The target is mouse interleukin-15, a cytokine that supports natural killer cells and memory CD8 T cells. The site considered here spans a helical surface of mixed polar and hydrophobic residues and adjoining loops rich in glutamate.

Target sequence: NWIDVRYDLEKIESLIQSIHIDTTLYTDSDFHPSCKVTAMNCFLLELQVILHEYSNMTLNETVRNVLYLANSTLSSNKNVAESGCKECEELEEKTFTEFLQSFIRIVQMFINTS

Starting antibody Fv: VH: EVQLVESGGGLVQPGGSLRLSCAASGFTFSILRMNWVRQAPGKGLEWVSWIRRDGSRTYYADSVKGRFTISRDNAKNSLSLQMNSLRDEDTAVYYCARFRSSFFLNSLDVWGQGTTVTVSS VL: DIQMTQSPSSVSASVGDRVTITCRASQGILRFLAWYQQKPGKAPKFLIYAASILESGVPSRFSGSGSGTDFTLTISSLQPEDFATYYCLQTSSVLYTFGGGTKVEIK

The two are predicted to dock like this:
């Protein structure tokens, strides 16, 4: 569920206080509500870069759990297909800290509308 | 009409070099990650490389890492693959392919016709 | 690297037959899986994404299922134009991997 996803994202925020991550990621800071599923997919897709580039075991386990929980929860939604939405790579690159903050905001939106 | 057209294939000796190009039209090339995929004669598909829209990150299959360099010129809607230190096993048809992320697509939706690279002595 | 094991490597079938092709990932890939059809001398044609969603224009006799590690492509009633080689692709990692392919042949 999205509450568990938020918890794991907050755990990642805490972990990066001691882990140097200089990767920038495409980040949707102002997604349109009609593209919320596409925007969520972009956050999930960008986490794959983190899994590839960093070898910290706790970070990677937590990121994999976010991917699993979000994908499972998103798959159970019977939403109408989205069109006219931005491609992930047309988004602005942000620091990982900024990326996580935006990711938590979209997860909170999913919590509030479910 | 969305199109990808590869060029630059040919016959080359082992240890040689070759540069492939892919011309894109009918879509906004500069906002999409782009891929090379190859297929040896009578064999399956093998992903080779992809590049972020701005070139800031590139990824390679282990079989080509250190020998091949993917690049792009967004002003010319062009994707390139520089292939150095070519080996017999690099003989293949090389495809240019577009990645899309909209909704749950997350895959290669448009492919070019391919260009053939033959490495033989 | 995530390995994709596709089976069978070939299948002989008649028009009208139900054909099932499987892919297994060496680790969980969620629903980051696509299916492609390729005829000799042609580029692969995009069929299915997210394990189960048909690309526009793909006949409804094609369907995909699965999540995690085990995935299936099904052709419910084989047509003459369906004789081809089929490939799965995982995009769960930044290092993409195709399955080895399944050649569907006339019996």
């Amino acid at each position: 569920n999205w509450i568990d996803v938020r918890y794991d994202l907050e755990k990642i925020e805490s972990l990066i206080q001691s882990i140097h991550i200089d990767t920038t990621l495409y980040t949707d800071s102002d997604f349109h509500p009609s593209c919320k599923v596409t925007a969520m997919n972009c956050f999930l897709l960008e986490l794959q870069v983190i899994l590839h580039e960093y070898s910290n075991m706790t970070l990677n386990e937590t990121v994999r759990n976010v991917l699993y929980l979000a994908n499972s929860t998103l798959s159970s939604n019977k939403n109408v297909a989205e069109s006219g939405c931005k491609e992930c790579e047309e988004l602005e690159e942000k620091t990982f800290t900024e990326f996580l903050q935006s990711f938590i905001r979209i997860v909170q939106m999913f919590i509030n509308t479910s | 009409e969305v199109q990808l057209v590869e060029s630059g294939g040919g016959l080359v000796q082992p240890g040689g070099s070759l540069r492939l190009s892919c011309a894109a039209s009918g879509f906004t090339f500069s906002i999409l990650r782009m891929n090379w995929v190859r297929q040896a004669p009578g064999k399956g598909l093998e992903w080779v490389s992809w590049i972020r829209r701005d070139g800031s990150r590139t990824y390679y299959a282990d079989s080509v890492k250190g020998r091949f360099t993917i690049s792009r010129d967004n002003a010319k809607n062009s994707l390139s693959l520089q292939m150095n230190s070519l080996r017999d096993e690099d003989t293949a048809v090389y495809y240019c392919a577009r990645f899309r992320s909209s909704f749950f697509l997350n895959s290669l939706d448009v492919w070019g016709q391919g260009t053939t690279v033959t490495v033989s002595s | 690297d995530i390995q994709m094991t596709q089976s069978p490597s070939s299948v002989s079938a008649s028009v009208g037959d139900r054909v099932t092709i499987t892919c297994r990932a060496s680790q969980g890939i969620l629903r980051f899986l696509a299916w492609y059809q390729q005829k000799p001398g042609k580029a692969p044609k995009f069929l299915i994404y997210a394990a189960s969603i048909l690309e526009s224009g793909v006949p409804s006799r094609f369907s995909g299922s699965g999540s995690g590690t085990d995935f299936t492509l099904t052709i419910s009633s084989l047509q003459p134009e369906d004789f081809a080689t089929y490939y799965c692709l995982q995009t769960s990692s930044v290092l993409y991997t195709f399955g080895g392919g399944t050649k569907v042949e006339i019996k």

Binder residues carry H: for the heavy chain or L: for the light chain, and target residues have no prefix. Numbering runs sequentially along each chain, without an antibody scheme. All structures are computed, and every outcome is a prediction drawn from a modelled interface, not a measurement. Each trial is compared with the parent sequence, the best design up to that point.

## Trial 1: H:R100→N

In CDR-H3, H:R100 lies against E87 and forms a salt bridge with it. What happens with a shorter, neutral asparagine?

Prediction: The variant ranks worse and is set aside. Asparagine makes no lasting contact, and neighbouring H:S101 loses its hydrogen bonds to E87 and C88. Arginine may therefore help position this stretch of the loop.

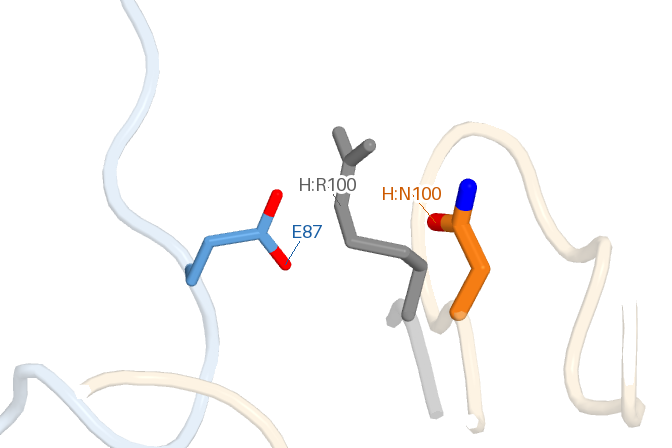
H:R100→N beside E87, with the old side chain gray, the new one orange and target residues blue. In every panel, a dashed line is a polar contact in that particular model; the text counts only contacts that most of the models share.

## Trial 2: H:R53→A

H:R53 in CDR-H2 touches Y26, E89 and E90 and hydrogen-bonds to the backbone of E89 and L91. How does alanine compare?

Prediction: It scores slightly above the start and becomes the parent sequence. Alanine keeps a backbone hydrogen bond to E89, while H:D54 gains a bond to Y26 and H:S56 to E93. Removing bulk may let these neighbours settle closer.

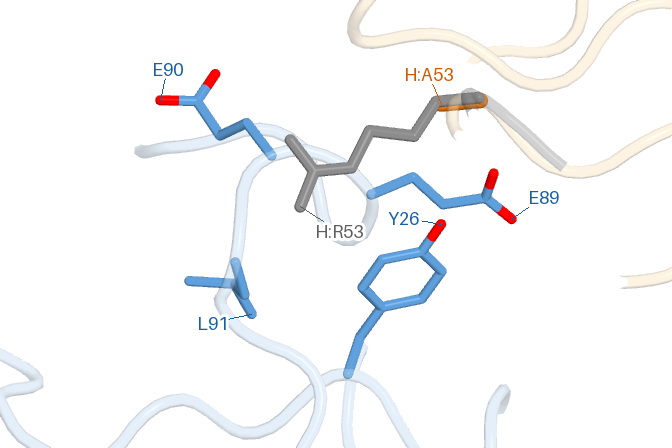
H:R53→A with Y26, E89, E90 and L91.

## Trial 3: H:W50→R/H:S101→K/L:V94→L

H:W50 grazes E89, H:S101 hydrogen-bonds to N41, E87 and C88, and L:V94 rests on Q48, V49 and H52. What comes of adding positive charges and a longer aliphatic side chain?

Prediction: The combination ranks far worse and is dropped. It cannot be placed reliably on the target. Lysine may be too long for serine's polar niche, but the substitutions cannot be judged separately.

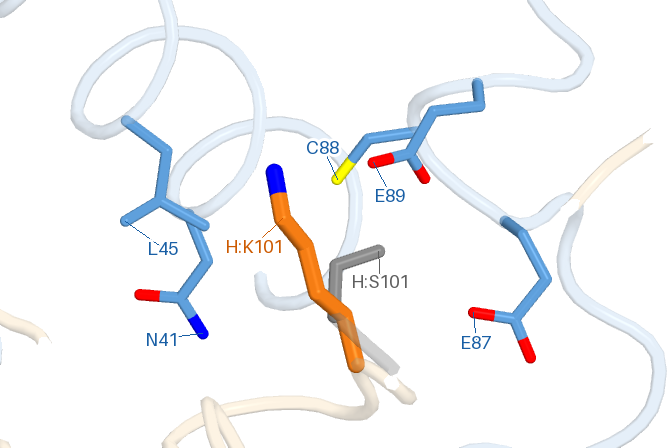
H:S101→K with N41, L45, E87, C88 and E89.

## Trial 4: H:N106→Y

H:N106 in CDR-H3 hydrogen-bonds to N41 and touches L45. How does an aromatic ring fare here?

Prediction: The substitution is expected to hurt, so asparagine stays. Tyrosine contacts both residues and bonds to the N41 backbone, but the H:S101 backbone loses its bonds to N41 and E87. The ring may displace the nearby loop in this parent sequence.

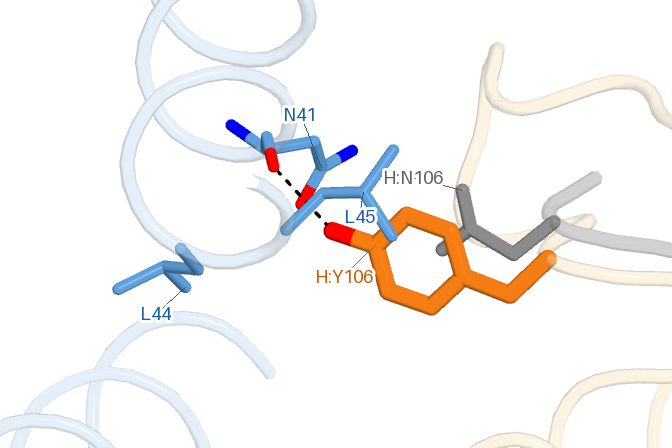
H:N106→Y with N41, L44 and L45.

## Trial 5: H:L32→R

H:L32 in CDR-H1 leans on the acidic E87. Does a positive charge change the ranking?

Prediction: The variant ranks about level, and leucine is retained. Arginine forms a salt bridge with E87, while H:I31 loses contact with that residue. The cost of stripping water from the charges may offset their attraction.

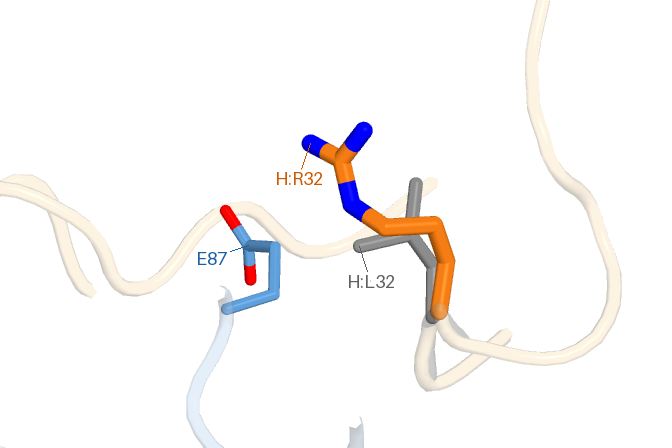
H:L32→R beside E87.

## Trial 6: H:R33→H

H:R33, also in CDR-H1, lies along E89 and forms a salt bridge with it. What follows when histidine takes its place?

Prediction: This design scores far below the parent sequence and is discarded. No dependable arrangement of the complex emerges. Histidine is shorter and mostly uncharged, which suggests that arginine's reach and charge anchor the binder at E89.

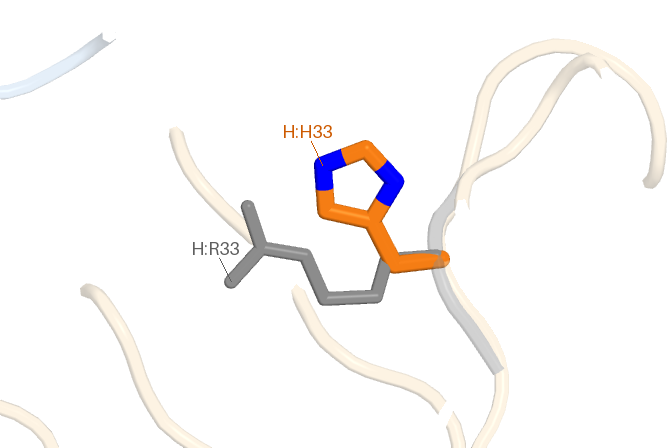
H:R33→H, with the parent overlaid on the variant's pose and no target residue drawn.

## Trial 7: H:L32→S

This substitution replaces H:L32, which touches E87, with a small polar residue. How much does size matter here?

Prediction: The ranking is essentially unchanged, and the parent sequence stands. Serine only brushes E89, while H:F103 gains contacts with V37 and T38. Together with the arginine result, this suggests a tolerant position.

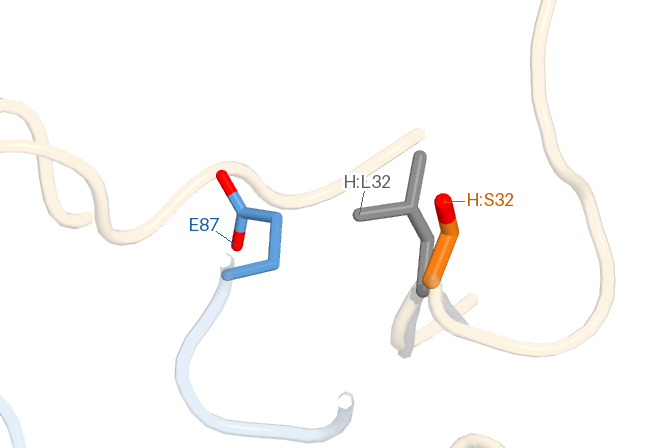
H:L32→S beside E87.

## Trial 8: H:A53→K/L:F32→V/L:L95→H

H:A53 contacts E89, L:F32 skims L45, Q48 and N71, and L:L95 sits against H52. How do lysine, valine and histidine do together?

Prediction: They rank far worse and are not kept. Lysine reaches Y26 and E89 and histidine still meets H52, but valine has no stable contact. The bonds from H:D54 to Y26 and H:S56 to E93 disappear. Renewed crowding in CDR-H2 or loss of the light-chain phenyl ring could contribute.

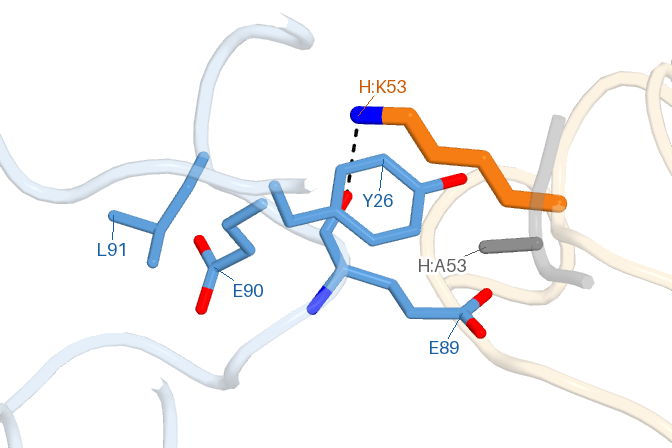
H:A53→K with Y26, E89, E90 and L91.

## Trial 9: L:S92→Y

L:S92 in CDR-L3 hydrogen-bonds to Q48 through its backbone. What does a much larger side chain do?

Prediction: Tyrosine ranks better and is carried forward. The backbone bond persists, and the ring now rests against L51 and L67. It probably helps by covering hydrophobic helix surface that serine cannot reach.

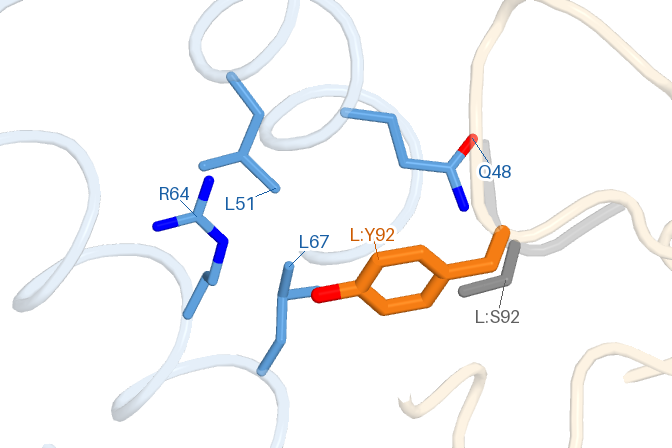
L:S92→Y with Q48, L51, R64 and L67.

## Trial 10: L:S52→D

L:S52 in CDR-L2 has no consistent partner on the target. What is the effect of a negative charge?

Prediction: The substitution is expected to help slightly and joins the parent sequence. Aspartate forms a salt bridge with K78, which L:I53 now touches too. The likely benefit is a complementary charge at the edge of the interface.

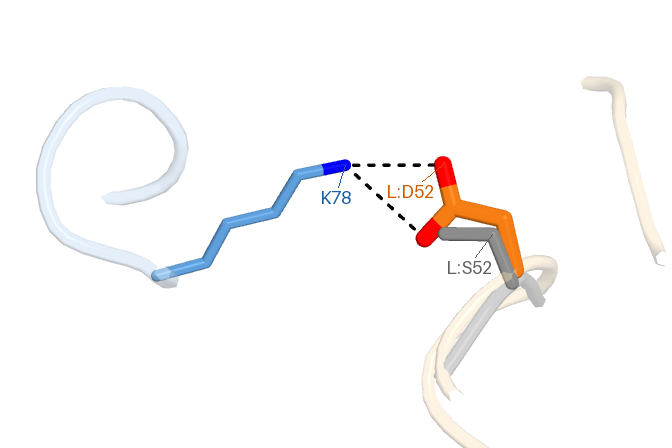
L:S52→D beside K78.

## Trial 11: H:I31→H/H:Y59→I/H:F104→D

H:I31 touches E87 and E90, H:Y59 meets H52 and hydrogen-bonds to E53, and H:F104 nestles among V37, L74 and K78. Where does this set of replacements rank?

Prediction: It scores far below the parent sequence, which stays. Histidine bonds to E90, but isoleucine scarcely reaches H52 and aspartate only grazes N41. Putting a charge on a hydrophobic patch is a plausible cost, as is losing tyrosine's hydrogen bond, though neither is isolated.

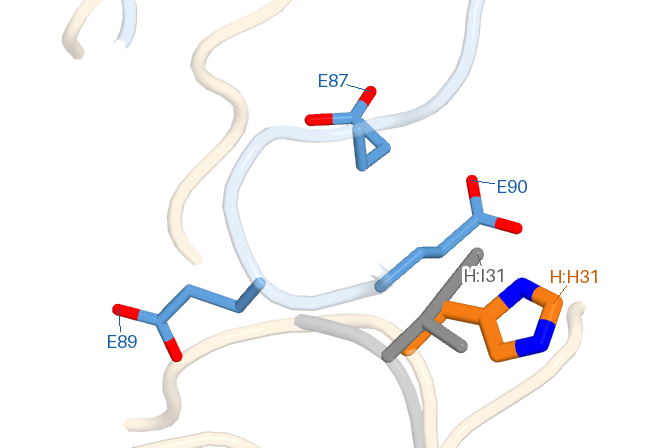
H:I31→H with E87, E89 and E90.

## Trial 12: H:N106→Y

H:N106 still bonds to N41 and touches L45, but the parent sequence now includes L:Y92 and L:D52. How does tyrosine fare in this setting?

Prediction: It ranks about the same and is not adopted. Tyrosine bonds to both the side chain and backbone of N41. H:S101 again loses its backbone bond to N41 but keeps that to E87, which may explain the milder result than in trial 4.

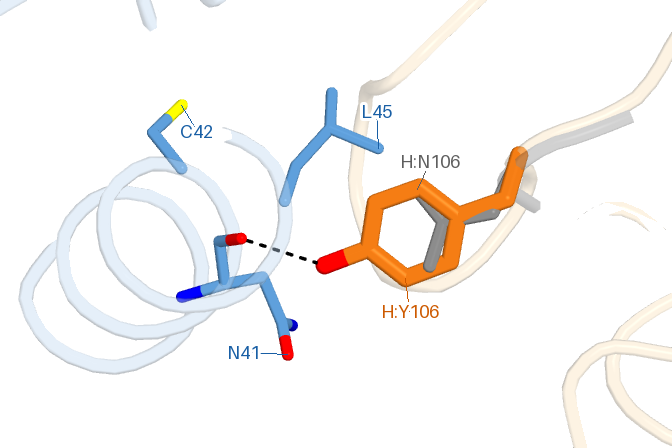
H:N106→Y with N41, C42 and L45.

## Trial 13: H:L32→S/H:R52→Y/H:F104→R

H:L32 touches E87, and H:F104 covers V37, L74 and K78. H:R52 in CDR-H2 contacts T24 and Y26 and forms salt bridges with E46 and E93. What happens when all three change?

Prediction: The set is expected to hurt greatly and is rejected. Its placement on the target is uncertain. Since H:L32→S alone is neutral in an earlier parent sequence, suspicion falls on removing the charge at H:R52, adding one at H:F104, or both.

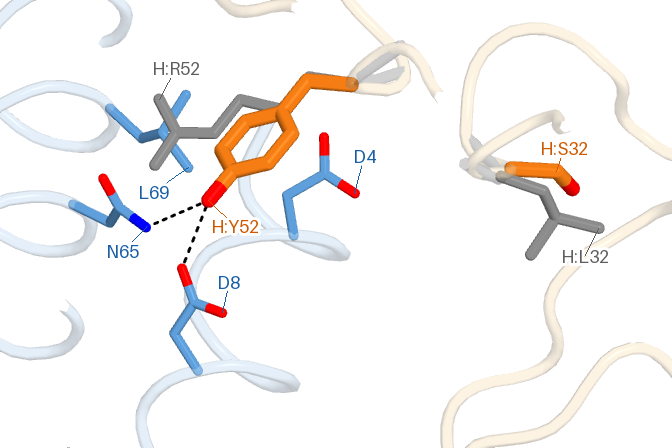
H:R52→Y/H:L32→S with D4, D8, N65 and L69, the parent overlaid on the variant's pose.

## Trial 14: L:L30→V

L:L30 in CDR-L1 lies across L67, Y68 and N71. Does shortening it to valine matter?

Prediction: The two designs score about alike, and leucine remains. Valine touches only N71, so leucine's contacts with L67 and Y68 seem to add little, perhaps because L:Y92 also covers L67.

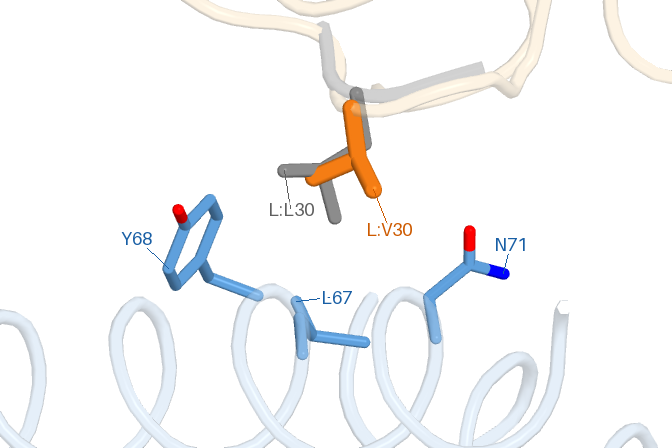
L:L30→V with L67, Y68 and N71.

## Trial 15: H:L32→Y/H:S102→G/L:R31→N

H:L32 rests on E87, H:S102 brushes the same residue, and L:R31 sits near the similarly charged K78. What is the net effect of tyrosine, glycine and asparagine?

Prediction: The variant ranks slightly better and becomes the parent sequence. Tyrosine keeps the E87 contact, the glycine backbone bonds to N41, and asparagine bonds to N71. L:A50 gains a backbone bond to K78, although H:R100 loses its salt bridge. Relief of repulsion near K78 may contribute, but no single substitution can take the credit.

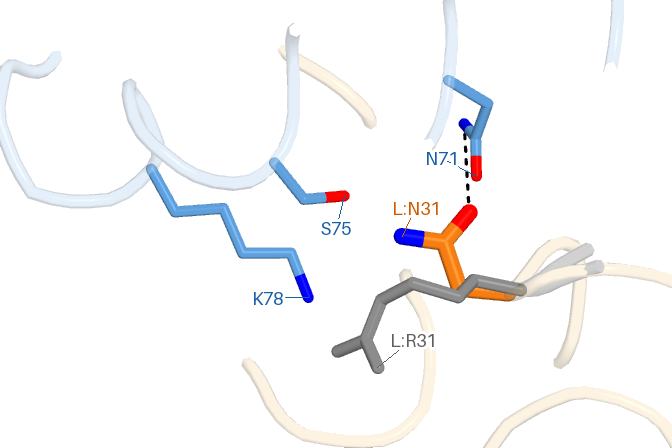
L:R31→N with N71, S75 and K78.

## Trial 16: H:A53→Y/H:R57→N/H:F104→S

H:A53 meets E89, H:R57 touches V49 and pairs with the charge of E53, and H:F104 contacts V37, L74 and K78. What results from enlarging the first and shrinking the others?

Prediction: The design ranks far worse and is abandoned. Its modelled position is too uncertain to show new contacts. Crowding in CDR-H2, a missing salt bridge and lost hydrophobic packing are all possible causes.

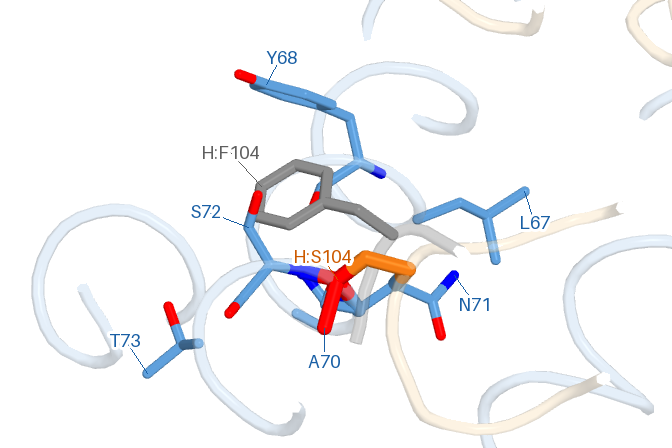
H:F104→S with L67, Y68, A70 and N71, the parent overlaid on the variant's pose.

## Trial 17: H:F99→Y/H:S101→Q/L:F32→S

H:F99 sits on L45, H:S101 bonds to N41, E87 and C88, and L:F32 lightly contacts L45, Q48 and N71. How do these polar replacements compare?

Prediction: They score far below the parent sequence and are left out. Tyrosine still meets L45, and glutamine bonds to the backbone of C88 and E89 but not to N41 or E87. The new serine makes no sustained contact. Disturbed CDR-H3 bonding or lost support from L:F32 may be responsible.

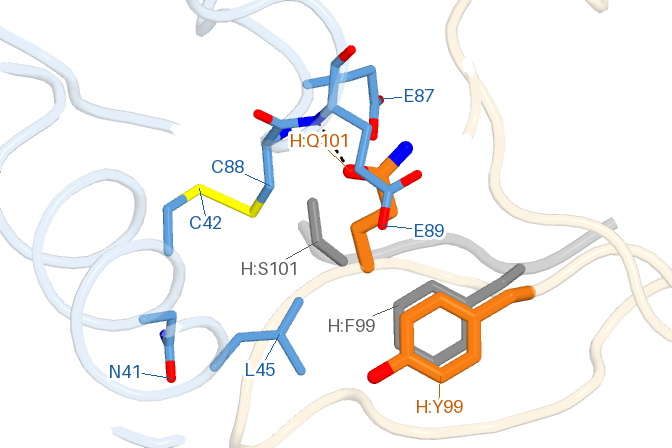
H:S101→Q/H:F99→Y with N41, L45, E87, C88 and E89.

## Trial 18: L:A50→W

L:A50 in CDR-L2 hydrogen-bonds to K78 through its backbone. What difference does a bulky tryptophan make?

Prediction: The ranking hardly moves, so alanine stays. Tryptophan lies against L74 and bonds to S75, but the K78 bond is lost, as is that between H:S101 and N41. The gains and losses appear to cancel.

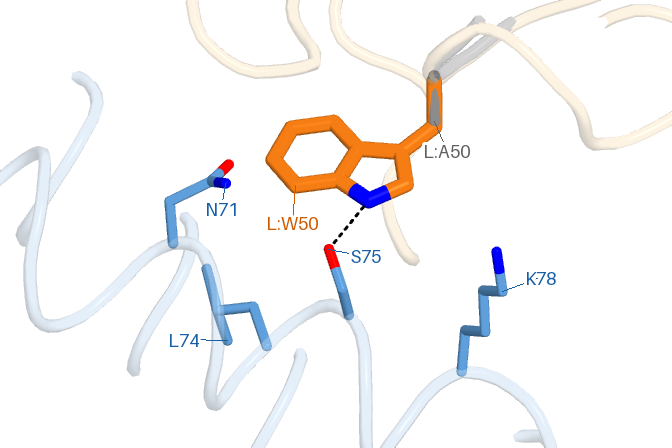
L:A50→W with N71, L74, S75 and K78.

## The resulting design

The overall best is the design from trial 15, carrying H:L32→Y/H:R53→A/H:S102→G/L:R31→N/L:S52→D/L:S92→Y. It ranks far better than the start, and its interface is predicted with confidence.

Its sequence: VH: EVQLVESGGGLVQPGGSLRLSCAASGFTFSIYRMNWVRQAPGKGLEWVSWIRADGSRTYYADSVKGRFTISRDNAKNSLSLQMNSLRDEDTAVYYCARFRSGFFLNSLDVWGQGTTVTVSS VL: DIQMTQSPSSVSASVGDRVTITCRASQGILNFLAWYQQKPGKAPKFLIYAADILESGVPSRFSGSGSGTDFTLTISSLQPEDFATYYCLQTYSVLYTFGGGTKVEIK

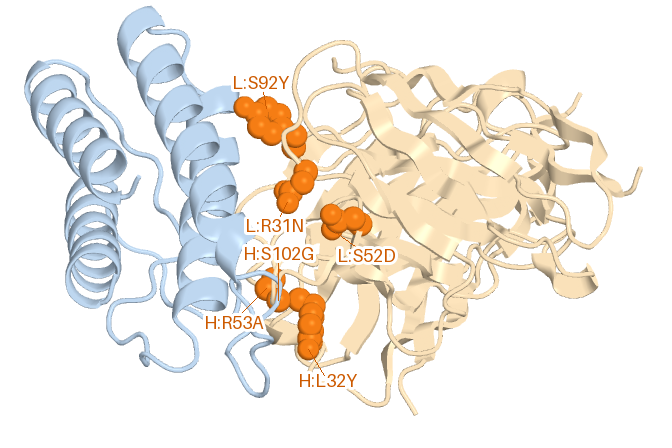
The whole complex, with the target pale blue, the binder pale orange and side chains that differ from the start as orange spheres.

## What this target wants from a binder

Against the acidic surface, the predictions favor long, positive side chains in particular places. The clearest case is H:R33 at E89. H:R100 is preferred to asparagine, although its salt bridge is absent from the best design. H:R52 pairs with E46 and E93, and H:R57 with E53, but both are changed only in combinations. Charge is not rewarded everywhere: small H:A53 slightly outranks arginine, and heavy position 32 accepts varied side chains.

In CDR-H3, the models favor small, polar H:S101 between N41, E87 and C88, and aromatic H:F104 against V37 and L74, again on the evidence of combined substitutions. On the light chain, they favor aromatic L:Y92 over L51 and L67 and, more modestly, acidic L:D52 beside K78.

The predictions argue against replacing H:R33 with histidine, and against combinations that enlarge H:S101, make H:F104 polar or charged, or shrink L:F32. Extra bulk at H:N106 or L:A50 brings no expected gain, probably because the new contacts come at the expense of existing hydrogen bonds.